# A minibinder against a Pseudoalteromonas CENP-V/GFA protein

Our target is a CENP-V/GFA domain-containing protein from Pseudoalteromonas, or possibly one domain of it. The site lies across several strands and their adjoining loops, mixing nonpolar side chains with polar and charged ones.

The target sequence: MEITGSCYCGEIKYQAKSQNNNALVCHCSDCQRMSSGPFRAVIIAEPNSVVFTQGEPKEFVKTAQSGNKRAQGFCGTCGTTLYATNEAKADRVYGLRIGAVDQRDQFTPTAQIWSKSTLNWLNELHQVPSFETTPQK

The starting minibinder, 65 residues long: GTISPEEYQELFQAVAETLYPEDPDDEDAFQAAEILNELIPIYEKKNLTEEELKELVKEFARKRR

The predicted pose of the binder on its target:
Amino acid sequence: MEITGSCYCGEIKYQAKSQNNNALVCHCSDCQRMSSGPFRAVIIAEPNSVVFTQGEPKEFVKTAQSGNKRAQGFCGTCGTTLYATNEAKADRVYGLRIGAVDQRDQFTPTAQIWSKSTLNWLNELHQVPSFETTPQK
Amino acid sequence: GTISPEEYQELFQAVAETLYPEDPDDEDAFQAAEILNELIPIYEKKNLTEEELKELVKEFARKRR
Repeated sequence: MEITGSCYCGEIKYQAKSQNNNALVCHCSDCQRMSSGPFRAVIIAEPNSVVFTQGEPKEFVKTAQSGNKRAQGFCGTCGTTLYATNEAKADRVYGLRIGAVDQRDQFTPTAQIWSKSTLNWLNELHQVPSFETTPQK
Repeated sequence: GTISPEEYQELFQAVAETLYPEDPDDEDAFQAAEILNELIPIYEKKNLTEEELKELVKEFARKRR
């Protein structure tokens, strides 16, 4: 499946391929902080399929518990987080942040990790009053 | 062709246990998922023994270091 993505301001653009329509969700507190949201959701791209067609992401290197170094890519202008991958540039496999993927509506979470750290209110959102759009009408 | 959600979950657990037998964090788990996605095409084409799977997992992990 061909996919494309960009940061919010449009300075960084990429194309990639995905083998399937699967997304992976992690609920741990580090993922909550790194995504500035209730969880991290990623689409894993095929090896060697990610091509940055415009711009160059900045990277923050996070050290995993194992000692492995993991590059966290983001737009230096608008701050949009874009991916995580290995620090070494050879043979990267990218975990693309689902929010930056243009085809995100075609992907469905098929695995969750750290579900014990799920924010308590996340499973109750359907009970919260909502507007279909803005609170006008 | 594709493996079932249950089979995916079993393979994911096996990959993660092979690479990170003790106390993996989120980045370790994401790396395991990346390795799993490289393995799936091979797993679908072959009947791998448990030992063959473990060795392939370790081989893919070494490429990233």

Every structure here is predicted, and every verdict on binding is inferred from those models without any measurement. Mutations are always in the binder, and each mutant is compared with its parent, the best design so far.

## Helix 2 and the target's strands

Does A33V with E34A and R65K improve predicted binding, or is it a liability? It's a liability. Binder Val33 makes fuller contact with target Leu24 and Ile44 than alanine does, but removing binder Glu34 sacrifices a salt bridge to target Arg70 and its own contact with Ile44. Binder position 65 stays free either way, while binder Tyr20, Asn37 and Glu38 all lose interactions. The missing salt bridge is a plausible cause, though the mutations cannot be separated. We keep the starting design.

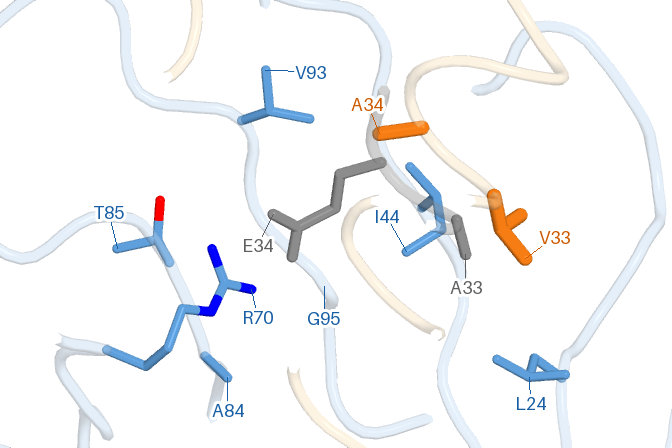
E34A and A33V are shown near target Leu24, Ile44, Arg70 and Val93, with old side chains in gray, new ones in orange and target residues in blue. In every panel, a dashed line is a polar contact in that particular model; the discussion ignores those that don't recur across predictions.

Should we consider the Q31H, E38Y mutant a downgrade from the parent? Yes, a predicted downgrade. Binder His31 hydrogen-bonds to target Arg70, where glutamine reaches target Asn68. Binder Tyr38 keeps target Pro47 but exchanges Val93 for Gln19 and Ile44. The whole binder shifts, and its Phe12 leaves target Leu24 and Ile113, so the new contacts may come at the price of a nonpolar patch elsewhere.

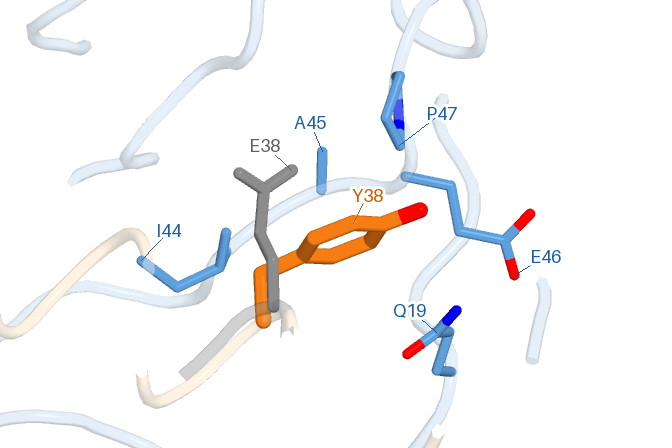
E38Y is shown near target Gln19, Ile44 and Pro47, with the old binder laid onto the new pose.

Is E34F with N37A and R65M neutral as far as binding goes? No, it's predicted to be severely detrimental. The mutant cannot be placed reliably on the target, so we can reason only from the parent. There, binder Glu34 pairs with target Arg70, and both it and binder Asn37 lie against target Ile44. Phenylalanine cannot form that salt bridge and alanine has little reach, and either could contribute.

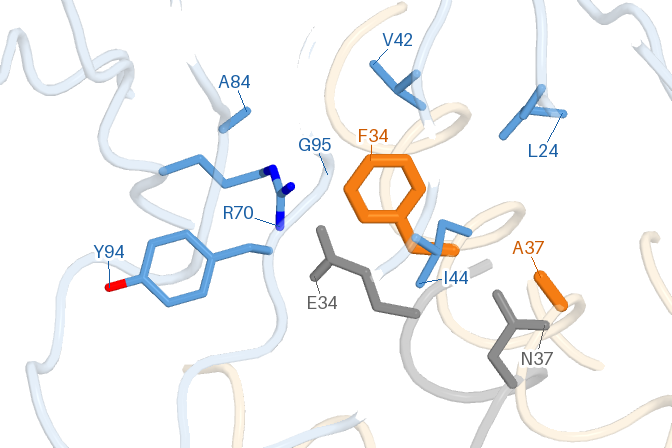
E34F and N37A are shown near target Leu24, Val42, Ile44 and Arg70.

## The start of helix 2 and the loop before it

Does E27R help binding, or is it a liability? It's a major liability in the prediction, which leaves the binding arrangement uncertain. In the parent, binder Glu27 forms salt bridges with target Arg40, Lys62 and Arg70 and a hydrogen bond with target Gln72. Arginine would bring a longer, positive side chain into this positive cluster, making repulsion the likely explanation.

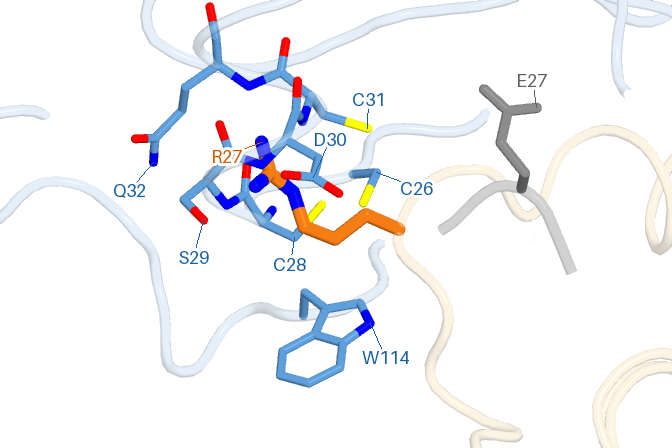
E27R is shown with target Cys26, Cys28, Asp30, Cys31 and Trp114, the mutant laid onto the parent's pose.

Is the P24R mutant a step down from the parent? No, it's modelled as essentially a lateral move. Binder Pro24 only grazes target Trp114, and arginine only grazes target Gln65. This loop position seems too peripheral for the change to matter, and we keep proline.

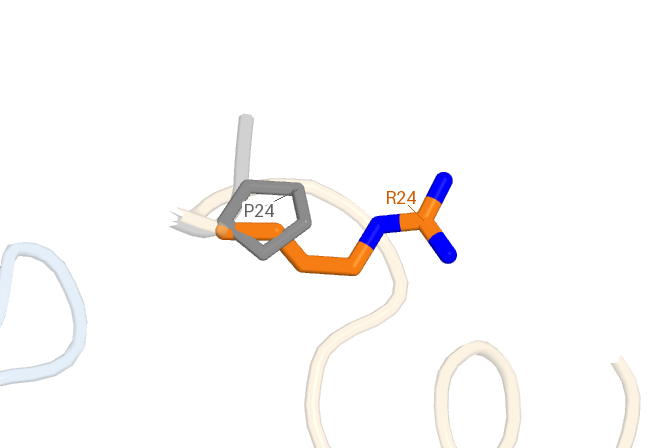
P24R is shown, with no target residue near enough to draw.

Is Y20T a neutral change for binding? Yes, about neutral by prediction. Binder Tyr20 rests against target Ser66 and hydrogen-bonds to target Asn68, whereas threonine makes no lasting contact. Binder Phe12 also loses target Leu24, and binder Glu38 loses target Val93. The contacts do not explain why these losses cost so little. With nothing gained, the parent stays.

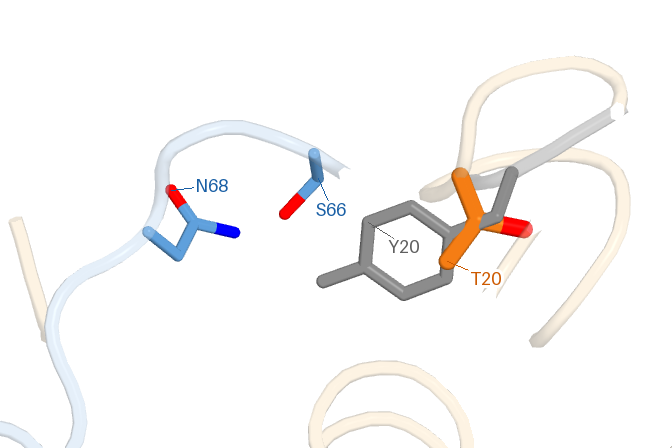
Y20T is shown beside target Ser66 and Asn68.

Does F30L strengthen binding, or weaken it? It's expected to weaken it. Binder Phe30 spreads its ring across target Leu24, Cys26, Cys31, Arg40 and Val42. Leucine keeps only Arg40 from that group and adds target Ile113, while other binder residues both gain and lose contacts. Leucine is also hydrophobic, which suggests that the ring's size and flat shape are what suit this surface.

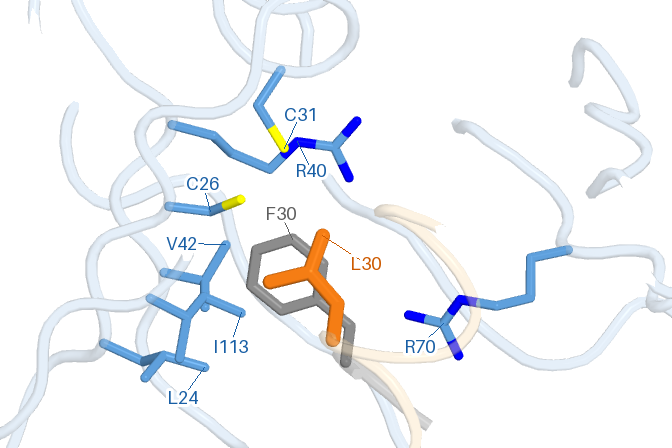
F30L is shown among target Leu24, Cys26, Cys31, Arg40, Val42 and Ile113.

Should the mutant combining Y20D, D28A and E34A count as a downgrade? Yes, a large computed downgrade, with no dependable model of the complex. The alanines remove binder Asp28's hydrogen bonds to the side chain and backbone of target Ser66, along with binder Glu34's salt bridge to target Arg70. Since binder Tyr20 can be replaced by threonine at little cost, suspicion falls on those losses, although aspartate at that position may bring its own penalty.

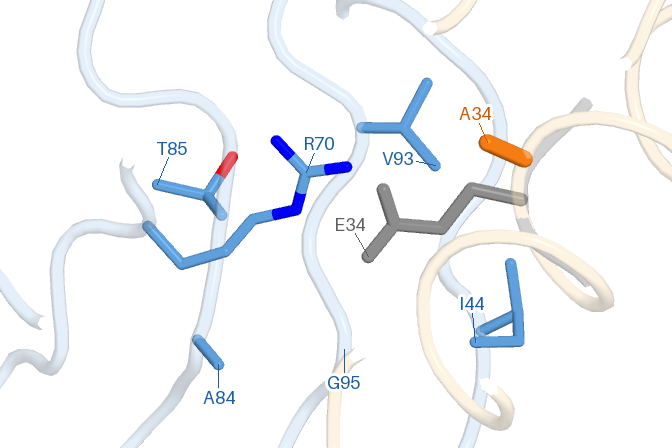
E34A is shown near target Ile44, Arg70 and Val93.

Is D26Y with D28N neutral for binding? No, the prediction is much worse, and the binder's placement is unresolved. In the parent, binder Asp26 sits against target Cys28 and Cys31 and pairs with target Arg40 and Lys62. Tyrosine may be too bulky there, or asparagine may disturb the hydrogen bonds from binder position 28 to target Ser66. This mutant cannot tell us which.

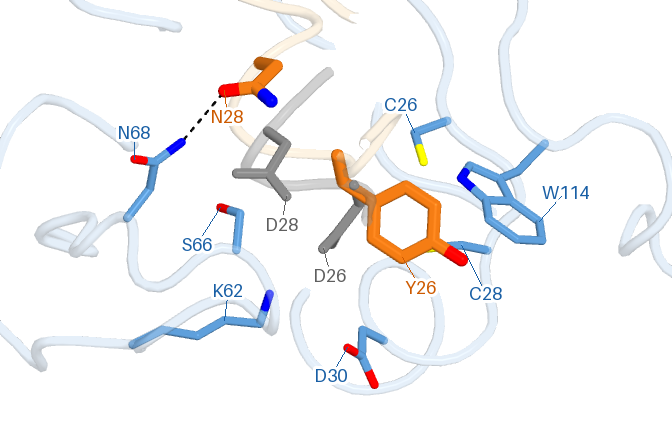
D26Y and D28N are shown near target Cys28, Asp30, Lys62, Ser66 and Asn68.

## The middle and far end of helix 2

Does F30L with E38K improve binding, or is it a liability? It's a predicted liability. Binder Leu30 merely skims target Leu24, Arg40, Val42 and Arg70, and binder Glu27 loses its salt bridge to target Lys62. Binder Lys38 meets target Pro47 and Val93 just as glutamate does. Since F30L is harmful alone, the missing ring could account for this result.

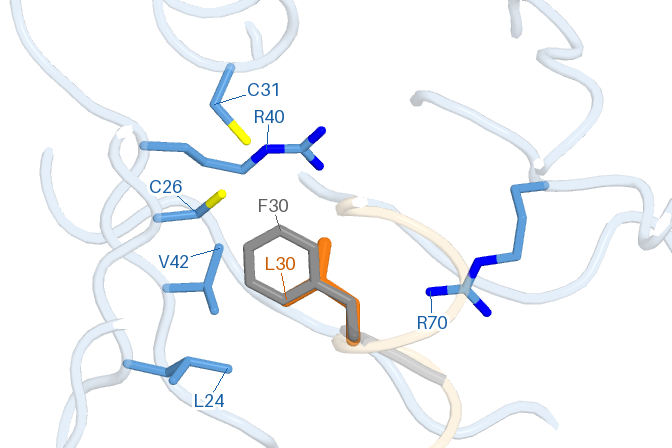
F30L is shown with target Leu24, Cys26, Cys31, Arg40, Val42 and Arg70.

Would we call the P41Y, K46E mutant a downgrade? Yes, a steep one in the prediction, which offers no trustworthy arrangement of the proteins. Binder Pro41 only brushes target Gln19 in the parent, and binder Lys46 has no regular partner on the target, so contacts don't explain this. An effect on the binder's own shape or charge is possible.

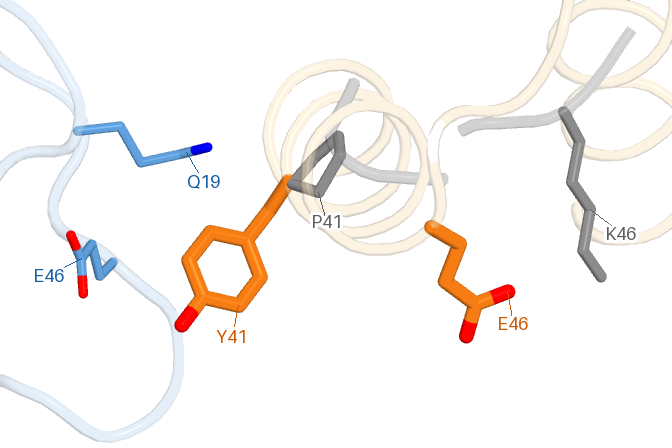
P41Y and K46E are shown with target Gln19 and Glu46.

Is the combination of N37T, E38R and K63A neutral? No, it's predicted to benefit binding. Binder Thr37 keeps asparagine's contact with target Ile44, adds target Pro47 and makes a backbone hydrogen bond with target Gln19. Binder Arg38 stays against Pro47 and, in place of target Val93, reaches target Asp91 through a salt bridge and a hydrogen bond to its backbone. Binder Ala33 settles against Ile44 too, while binder position 63 remains out of contact.

A better fit along this edge probably explains the gain, though no single mutation can take the credit. This mutant becomes the parent.

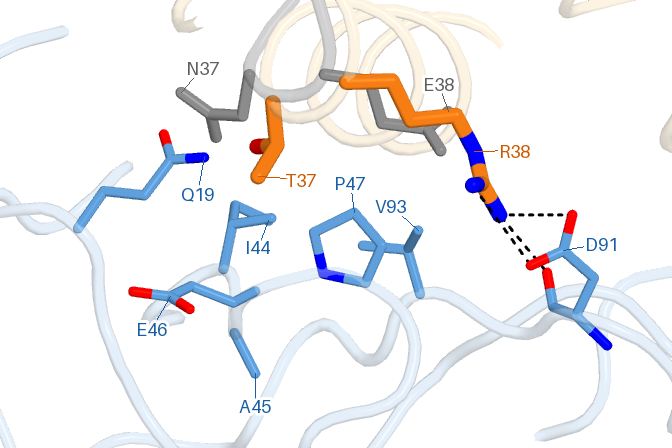
E38R and N37T are shown near target Gln19, Ile44, Pro47 and Asp91.

Does E34F alone improve on this new parent, or is it a liability? It's a severe liability for modelled binding, and no convincing complex emerges. Binder Glu34 pairs with target Arg70 and lies against target Val93. Phenylalanine removes the charge and adds a rigid ring that may not fit. This mutation could therefore be enough to explain the earlier result with N37A and R65M.

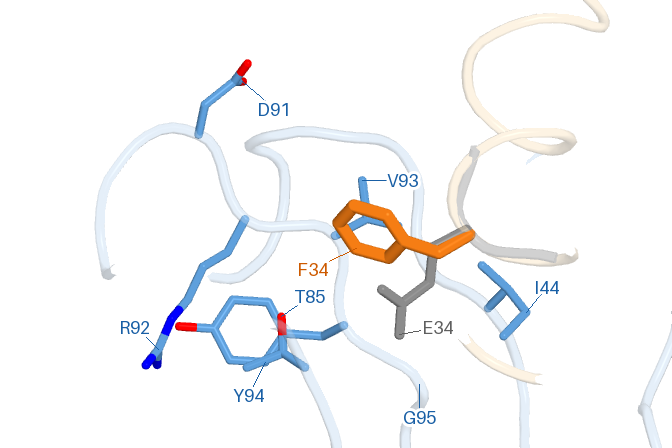
E34F is shown near target Ile44, Asp91, Val93 and Gly95, the mutant laid onto the parent's pose.

## Helices 1 and 2 across the site

Should we regard Y8Q with F12L as a downgrade? Yes, binding is predicted to suffer. Binder Gln8 trades tyrosine's contact with target Ala111 for a hydrogen bond to target Asn22, and binder Leu12 loses phenylalanine's hold on target Leu24 and Ile113. Helix 1 seems to use its large aromatic side chains to reach this nonpolar patch, though we cannot say which matters more.

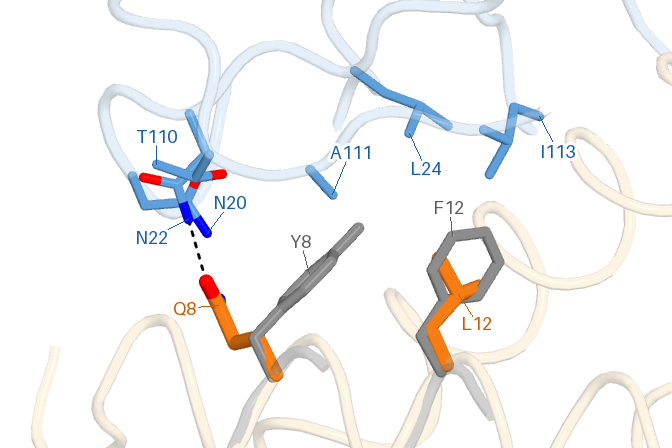
Y8Q and F12L are shown near target Asn22, Leu24, Ala111 and Ile113.

Is E34M neutral as far as binding goes? No, it's computed to be detrimental. Binder Met34 finds target Leu24, Ile44 and Gly95, but gives up the salt bridge to target Arg70. The binder shifts, drawing its Asp26 onto target Trp114 while its Phe12 leaves target Leu24 and Ile113. Alanine, phenylalanine and methionine at binder position 34 all appear in poorer mutants, suggesting that nonpolar contact does not replace the charge pair.

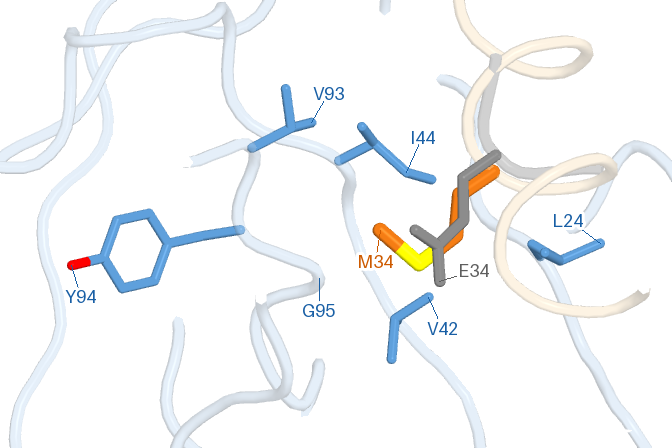
E34M is shown near target Leu24, Ile44 and Gly95, with the old binder laid onto the new pose.

Does D26S improve binding, or is it a liability? It improves predicted binding. Binder Asp26 forms salt bridges with target Arg40 and Lys62, but also sits close to the negative charge of target Asp30. Serine makes only glancing contact with target Cys26, Cys28, Cys31, Lys62 and Trp114, and binder Glu27 loses its bridge to Lys62.

Relief from repulsion, or from the cost of stripping water off a charge, may outweigh those losses. Tyrosine also removes the charge yet fares badly alongside D28N, so small size may matter too. We carry D26S forward.

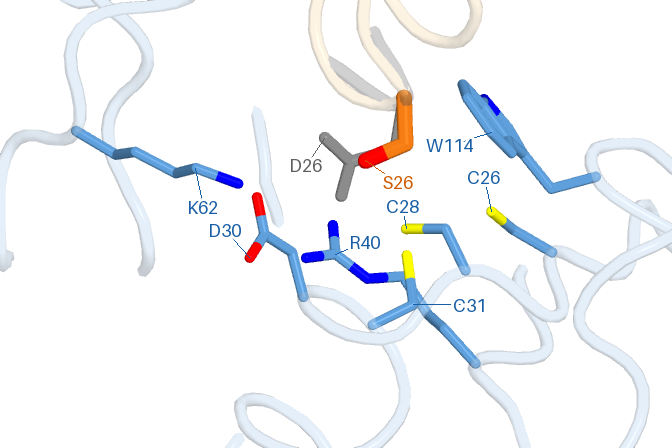
D26S is shown among target Cys28, Asp30, Cys31, Arg40 and Lys62.

Should the A16V, Q31E mutant be considered a downgrade from that parent? No, a predicted upgrade, and we keep both mutations. Binder Glu31 hydrogen-bonds to target Asn68 as glutamine does, and its charge may suit nearby target Arg70. Binder position 16 has no lasting target contact before or after, so any effect of valine is probably indirect.

Elsewhere, binder Thr37 and Arg38 gain contact with target Pro47 and Val93 respectively, and binder Arg64 gains a backbone hydrogen bond with target Asn86, while binder Tyr20 loses its bond to Asn68. We cannot divide the credit between the mutations.

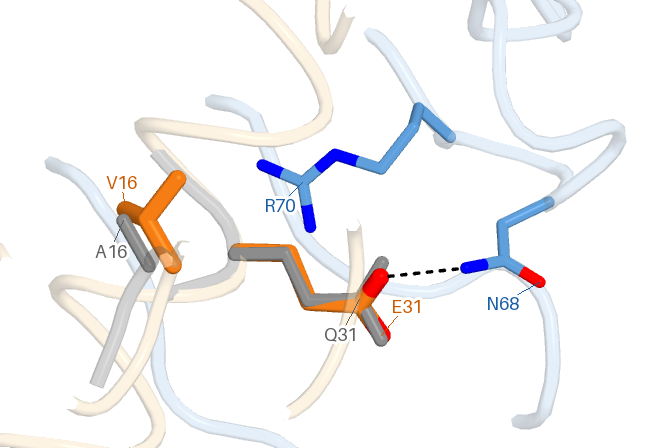
Q31E and A16V are shown with target Asn68 and Arg70.

## The whole interface

The best design carries A16V, D26S, Q31E, N37T, E38R and K63A, and is predicted to bind far better than the start, with a confidently modelled interface.

Its sequence: GTISPEEYQELFQAVVETLYPEDPDSEDAFEAAEILTRLIPIYEKKNLTEEELKELVKEFARARR

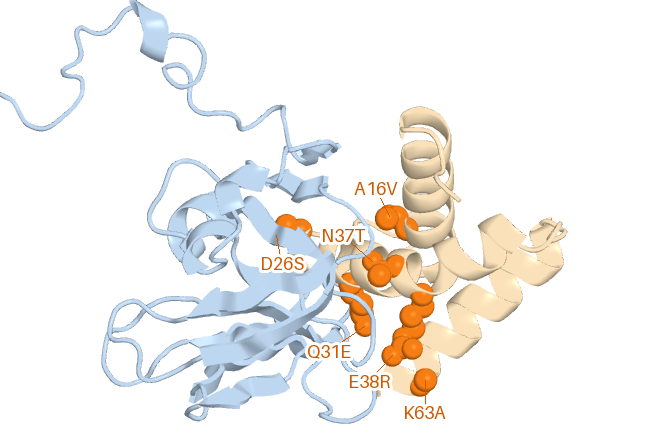
The final complex is shown with the target in pale blue, the binder in pale orange and side chains that differ from the start as orange spheres.

So what does this target want? The predictions favor a helix that combines acidic and aromatic side chains: binder Glu27 facing target Arg40 and Arg70, binder Glu34 also pairing with Arg70, and binder Phe30 covering the surface around target Leu24 and Val42. At binder position 26, near target Asp30, they prefer small, neutral serine to aspartate.

Less certainly, because the evidence comes from combined mutations, they favor aromatic side chains at binder positions 8 and 12, binder Asp28 against target Ser66, and binder Glu31 against target Asn68, accompanied by binder Val16. The same caution applies to binder Thr37 and Arg38 around target Ile44, Pro47 and Val93. The arginine's salt bridge to target Asp91 is absent from the final model, so we should not treat it as required.

The predictions argue against a positive charge at binder position 27, nonpolar replacements at 34, and shrinking the ring at 30 to leucine. They also counsel against judging a mutation by its new contacts alone, since those can come with a shift that pulls binder Phe12 off the target.